The target is the epsilon chain of ATP synthase from Marinobacter nauticus. The site is a face formed by beta strands and their adjoining loops, with a mix of nonpolar, polar and charged side chains.

Target sequence: MAMTVHCDVVSAEEKIYSGLVEMLIATGTEGELGIQYGHAPLLSELKPGAVRIIKQGGSEEILYVSGGYLEVQPNLVTLMADTAVRAKDVDEAAALEAQKQAEKALANKTGEFEYSRAAAELAEAAAQLRTIQKLRKHLR

Starting minibinder: DRYTEEIKILLFRFFRHLLERYDVDDEEHREERKRIHRIFREVMKNPDALEDYYSEEEFREVLRQ

Modelled complex:
Amino acid sequence: MAMTVHCDVVSAEEKIYSGLVEMLIATGTEGELGIQYGHAPLLSELKPGAVRIIKQGGSEEILYVSGGYLEVQPNLVTLMADTAVRAKDVDEAAALEAQKQAEKALANKTGEFEYSRAAAELAEAAAQLRTIQKLRKHLR
Amino acid sequence: DRYTEEIKILLFRFFRHLLERYDVDDEEHREERKRIHRIFREVMKNPDALEDYYSEEEFREVLRQ
């Protein structure tokens, strides 16, 4: 039986996850992070991307996180996210909405070219998460 | 820089403890959590901004939990 640590994922809107995890996998600004029970104390800034939570018993929850900070303590892992969305909410409809925002930004750039590439990056991240979610369904 | 990282760890814990005080599911507390998250993002990038929002006494009191 794998050891676990308590993990909270909080965004401005809600506490999107709270519970015991066997592992949390995220992308830090300095590299990939795999956090398990007994991991050394750590504070890391996160890049936009998938956060994989392997729950007690081995099932997986996948979140998209737009950025934030991850703190590891001996008995508590806390992710304070700028934005966090559950994988079930990052489906084709969510990817299409992010794509529409990126396309709207590009259309406006014929006259207002400084718009952020954040929407395009979100669309790419949503597509990646959708691919991961499809693989997860296949493995059930 | 080790000093800068230690400051950021304390700031992260301050905001985590502060948010726990507003962990109630109603409109007023939710709006305050949103405000705190905005301040958190600003302060983690610029720690000197903390004193624009919170006194030293408030900072110490929250961390003493």

All structures and binding outcomes here are computed predictions, with no measurements behind them. At the start, binder helix 1 lies across target L43, Y69, E71, T78 and M80, while helix 2 reaches target S11 to E13, Y69, M80 and D82. Each variant is made from and compared with the reference, the best design so far. Mutations are always in the binder.

L19I changes a helix 1 residue that only grazes target M80. In simulations of the complex, this variant is predicted to bind more favorably than the starting design and becomes the reference. I19 also just grazes M80, so the contacts do not explain the gain.

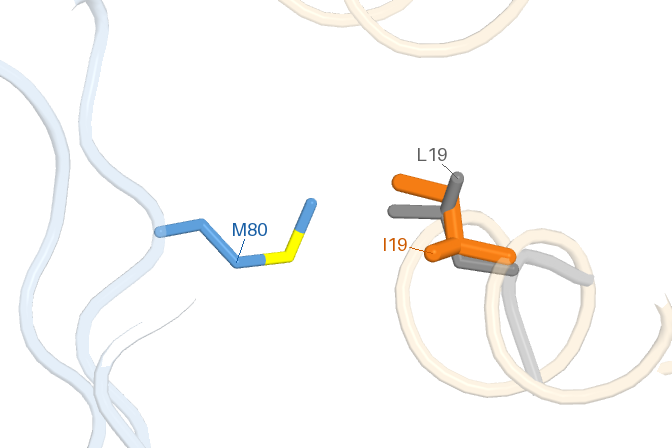
L19I beside target M80, with the old side chain in gray, the new one in orange and the target in blue. Each close-up shows one of several predicted models, with close polar atoms joined by dashes; only those that persist from model to model count as bonds in the text.

H37F and R41K alter helix 2, where H37 rests on target S11 and A12, hydrogen bonding to the S11 backbone, and R41 lies against target D82. Predicted binding improves, and both mutations are carried forward. F37 covers target V10, S11, A12 and M80, K41 stays on D82, and binder R33 now bonds to the S11 backbone. The phenyl ring probably suits this largely nonpolar patch, though this variant does not separate the two mutations.

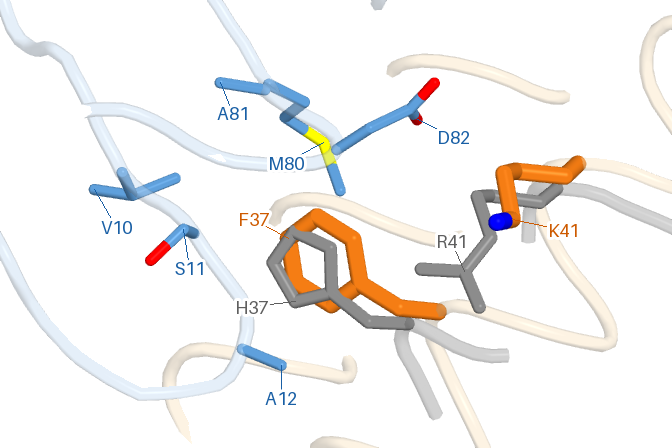
H37F and R41K with target V10, S11, A12, M80, A81 and D82.

R30H replaces a helix 2 arginine that leans on target E13. It is expected to leave binding about as is, and the reference stands. H30 hardly reaches E13, suggesting that this contact matters little.

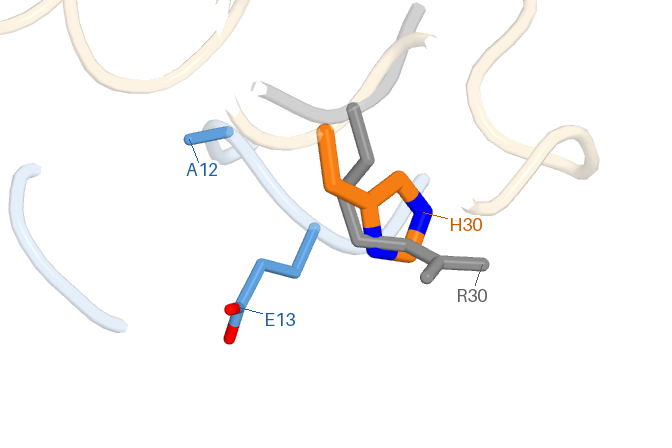
R30H near target A12 and E13.

R16A trims a helix 1 side chain that touches target T78. The modelled variant binds about as favorably as the reference and is not kept. A16 only brushes target T78 and M80. Binder F15 settles on M80 and binder E20 pairs with target K15, while binder K34 loses its salt bridge to target E13, so gains and losses may cancel.

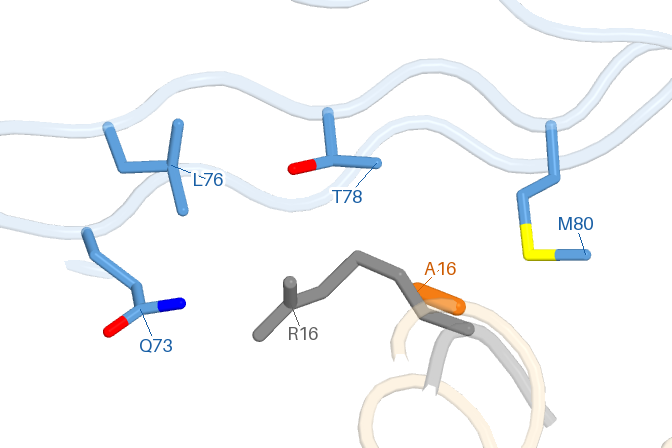
R16A with target Q73, L76, T78 and M80.

R13Y, K34R and F37R change two residues that form salt bridges, R13 to target E71 and K34 to target E13, along with the ring over target V10 and M80. Predicted binding is greatly weakened, and the reference stays. Y13 hydrogen bonds to target Q73, R34 keeps the E13 bridge, and R37 bonds to the target backbone at V10 and A81 but leaves M80. Placing a charge on a nonpolar patch and losing the R13 bridge are both plausible costs.

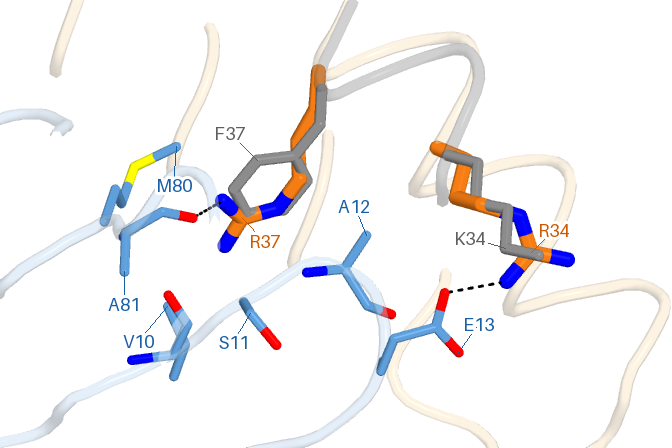
F37R and K34R with target V10, S11, A12, E13, M80 and A81.

F15Y adds a hydroxyl to a helix 1 ring at the fringe of target M80. It is expected to weaken binding and is dropped. Y15 remains at that fringe, but binder R13 loses its bridge to target E71 and binder R16 shifts from target T78 to Q73, so the cost may be indirect.

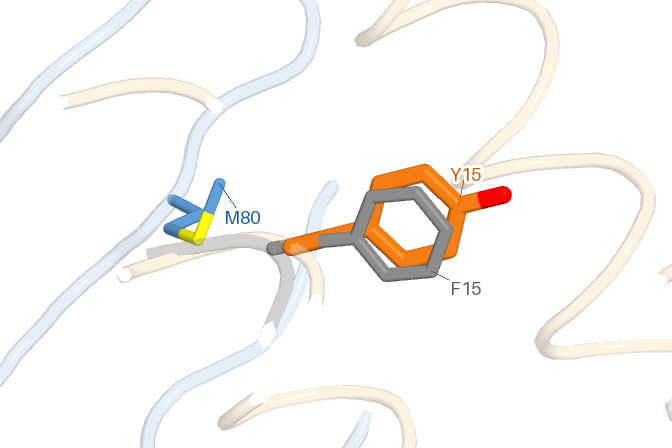
F15Y beside target M80.

E5Q, I19L and E20D all fall in helix 1, where neither glutamate has a lasting target contact and I19 skims target M80. In simulations, the variant is predicted to bind about as well as the reference, which is retained. Q5 hydrogen bonds to the backbone of target L43, L19 lightly touches target V10, S11 and M80, and D20 stays free. The other changes may offset the return to leucine.

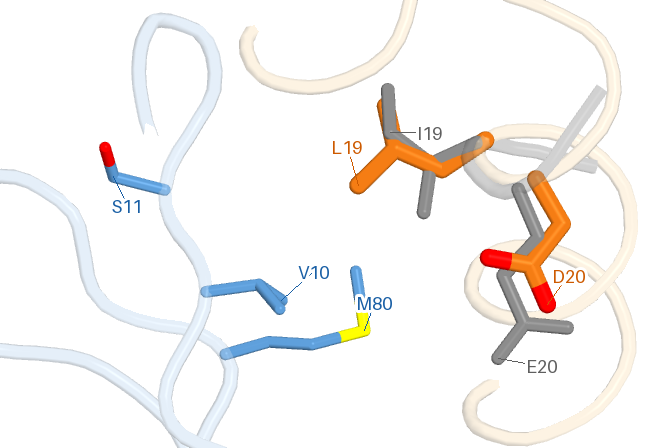
I19L and E20D with target V10, S11 and M80.

I19L and V24P combine the same reversal near target M80 with a change in the binder's loop, where V24 meets target E13 and E14. The predicted binding is essentially unchanged, and so the reference remains. P24 keeps only the E14 contact, and L19 grazes target V10 and M80. The loop appears to tolerate proline.

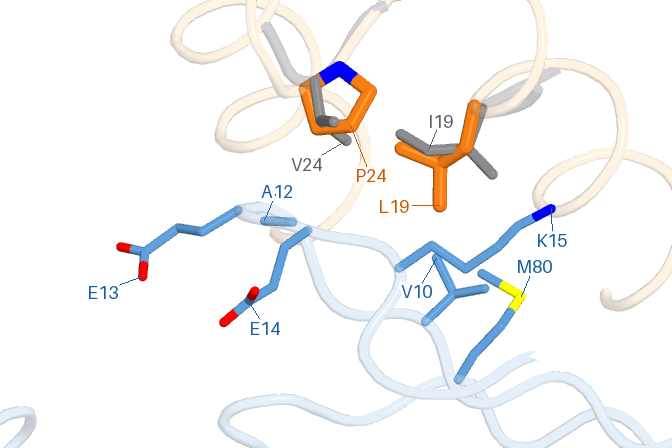
V24P and I19L with target V10, A12, E13, E14, K15 and M80.

R13S, I19M and M44W replace the partner of target E71, the residue skimming target M80, and a helix 2 methionine on target Y69. Together they are expected to weaken binding, and none is kept. W44 spreads over target L43, E45 and Y69 and M19 reaches target A12, but S13 holds nothing, and binder F37 slips off target V10 and S11. The added surface apparently fails to repay these losses.

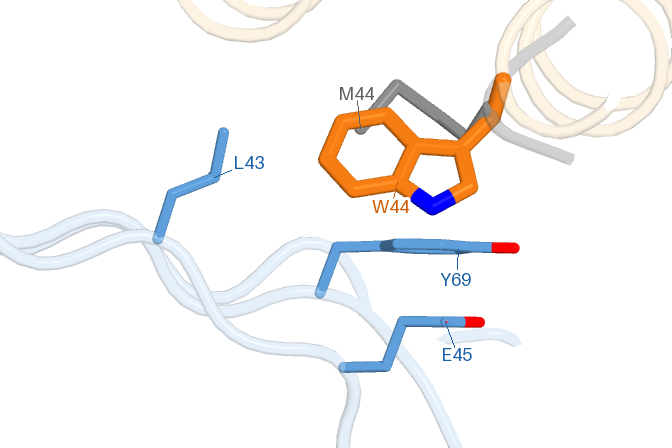
M44W against target L43, E45 and Y69.

F37H restores histidine where phenylalanine covers target V10, S11, A12 and M80. The variant is predicted to bind less favorably than the reference, so F37 stays. H37 hydrogen bonds to the backbone of target A81 but loses V10. This single mutation isolates position 37 and suggests that nonpolar coverage is worth more here than a hydrogen bond.

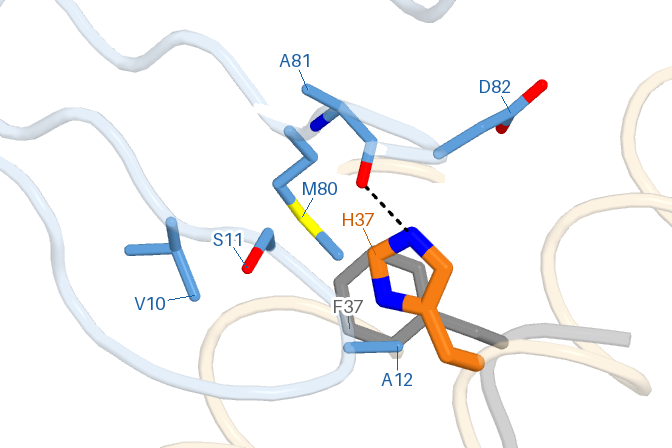
F37H with target V10, S11, A12, M80, A81 and D82.

R16M and F40M replace the arginine on target T78 and a helix 2 ring on target Y69 and M80. The computed call is weaker binding, and the reference holds. M16 keeps T78, whereas M40 keeps M80 but no longer meets Y69. The lost aromatic contact is a possible cause, though neither mutation is tested alone.

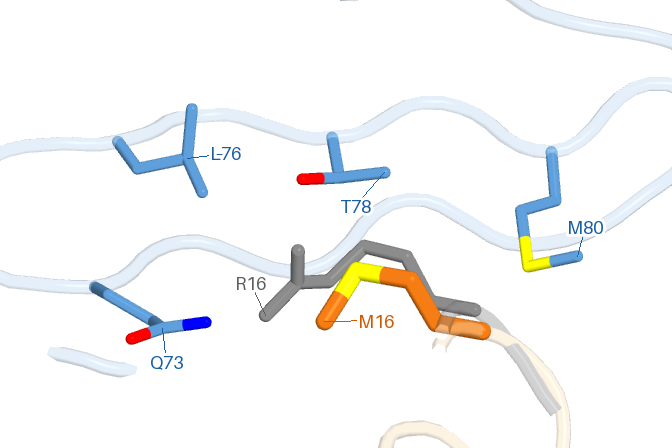
R16M with target Q73, L76, T78 and M80.

R33M, F37T and M44L alter helix 2, where R33 bonds to the backbone of target S11 and A12, F37 covers the patch around target V10, and M44 touches target Y69. They are expected to weaken binding greatly and are discarded. No reliable bound arrangement emerges, so the new contacts cannot be described. Removing the ring and the backbone bonds together may leave this helix poorly anchored.

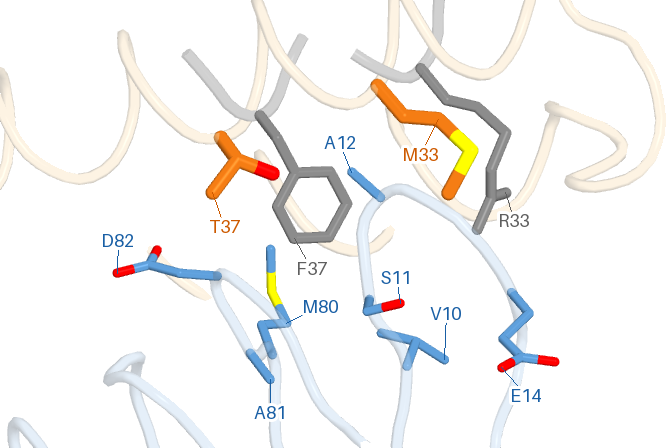
F37T and R33M with target V10, S11, A12, E14 and M80.

F12M, K34Y and F40M involve both helices. F12 spans target L43, Y69, E71, T78 and M80, K34 pairs with target E13, and F40 sits on Y69 and M80. In complex with the target, this variant is predicted to bind far less favorably than the reference and is set aside. M12 loses T78, M40 again loses Y69, and Y34 trades the salt bridge for a hydrogen bond. Flexible methionines probably cover the strands less well than rings, although the lost charge may also count.

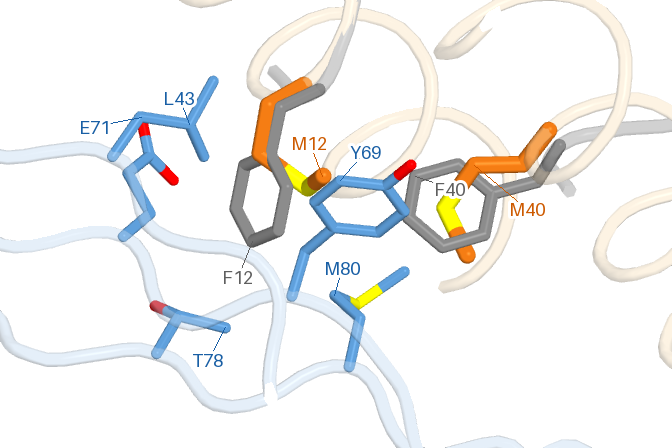
F12M and F40M with target L43, Y69, E71, T78 and M80.

F12R and R13H replace that same broadly engaged helix 1 ring and its neighbor, which pairs with target E71. Predicted binding falls far below that of the reference, which stays. R12 takes over the E71 bridge but gives up target L43 and Y69, while H13 hydrogen bonds to target E71 and Q73. Polar bonds seem a poor substitute for nonpolar contact here.

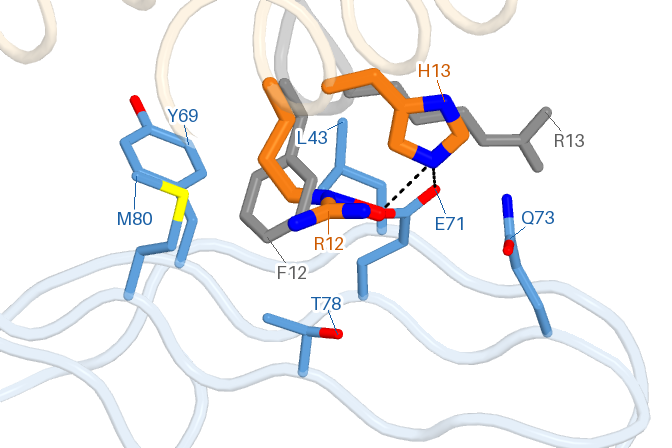
F12R and R13H with target L43, Y69, E71, Q73, T78 and M80.

K8W, R16Q and M44Y change residues that respectively graze target L43, touch target T78 and rest on target Y69. The set is expected to weaken binding greatly and is not adopted. W8 and Y44 both contact L43, Y44 keeps Y69, and Q16 hydrogen bonds to target D8. Binder I9, F12 and F37 lose target L43, T78 and V10, respectively, so the bulky rings may displace existing contacts.

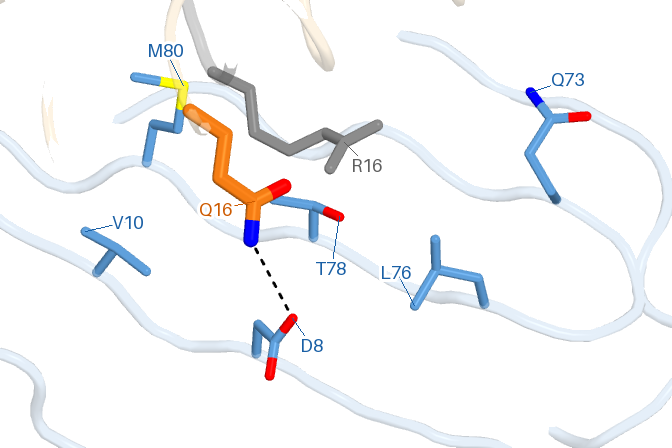
R16Q with target D8, V10, Q73, L76, T78 and M80.

R16A, V24P and F40Y alter the residues lying on target T78, on target E13 and E14, and on target Y69 and M80. In simulations, the variant is predicted to bind more favorably and becomes the reference. Y40 keeps the ring's contacts and adds hydrogen bonds to the backbone of Y69 and M80. P24 holds E14, A16 only brushes the surface, and binder F15 moves onto M80. Since R16A and V24P appear earlier in neutral variants, the new hydroxyl is a plausible contributor, but no variant isolates it.

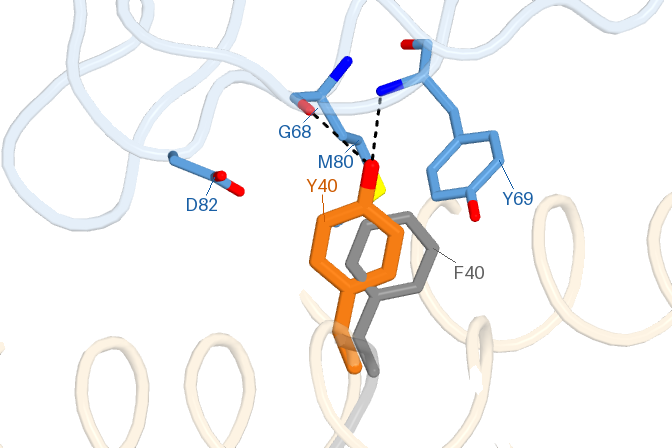
F40Y with target G68, Y69, M80 and D82.

The best design overall carries R16A, L19I, V24P, H37F, F40Y and R41K. It is predicted to bind far better than the start, and its interface is modelled with confidence.

Final sequence: DRYTEEIKILLFRFFAHLIERYDPDDEEHREERKRIFRIYKEVMKNPDALEDYYSEEEFREVLRQ

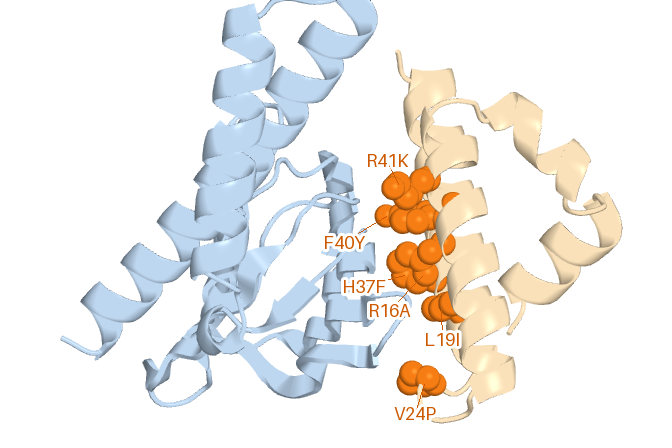
The final complex, with the target in pale blue, the binder in pale orange and the side chains that differ from the start as orange spheres.

For this target, the predictions favor aromatic rings at binder positions 12, 37 and 40, gathered around target M80 and extending to target L43, Y69 and V10. Phenylalanine suits 12 and 37, with the most direct evidence at 37, and the best design has tyrosine at 40, where it also reaches the target backbone. Around this core, binder I9 and M44 supply nonpolar contact, R13 pairs with target E71, K45 pairs with target E45, and R33 bonds to the backbone of target S11 and A12. Isoleucine is preferred at binder position 19 for unclear reasons, while 16, 24 and 30 tolerate alanine, proline and histidine, respectively. The predictions argue against histidine at 37 and tyrosine at 15. On evidence from combined mutations only, they also disfavor replacing the core rings with charged, small or flexible side chains, removing R13, and crowding target L43 with large rings at binder positions 8 or 44.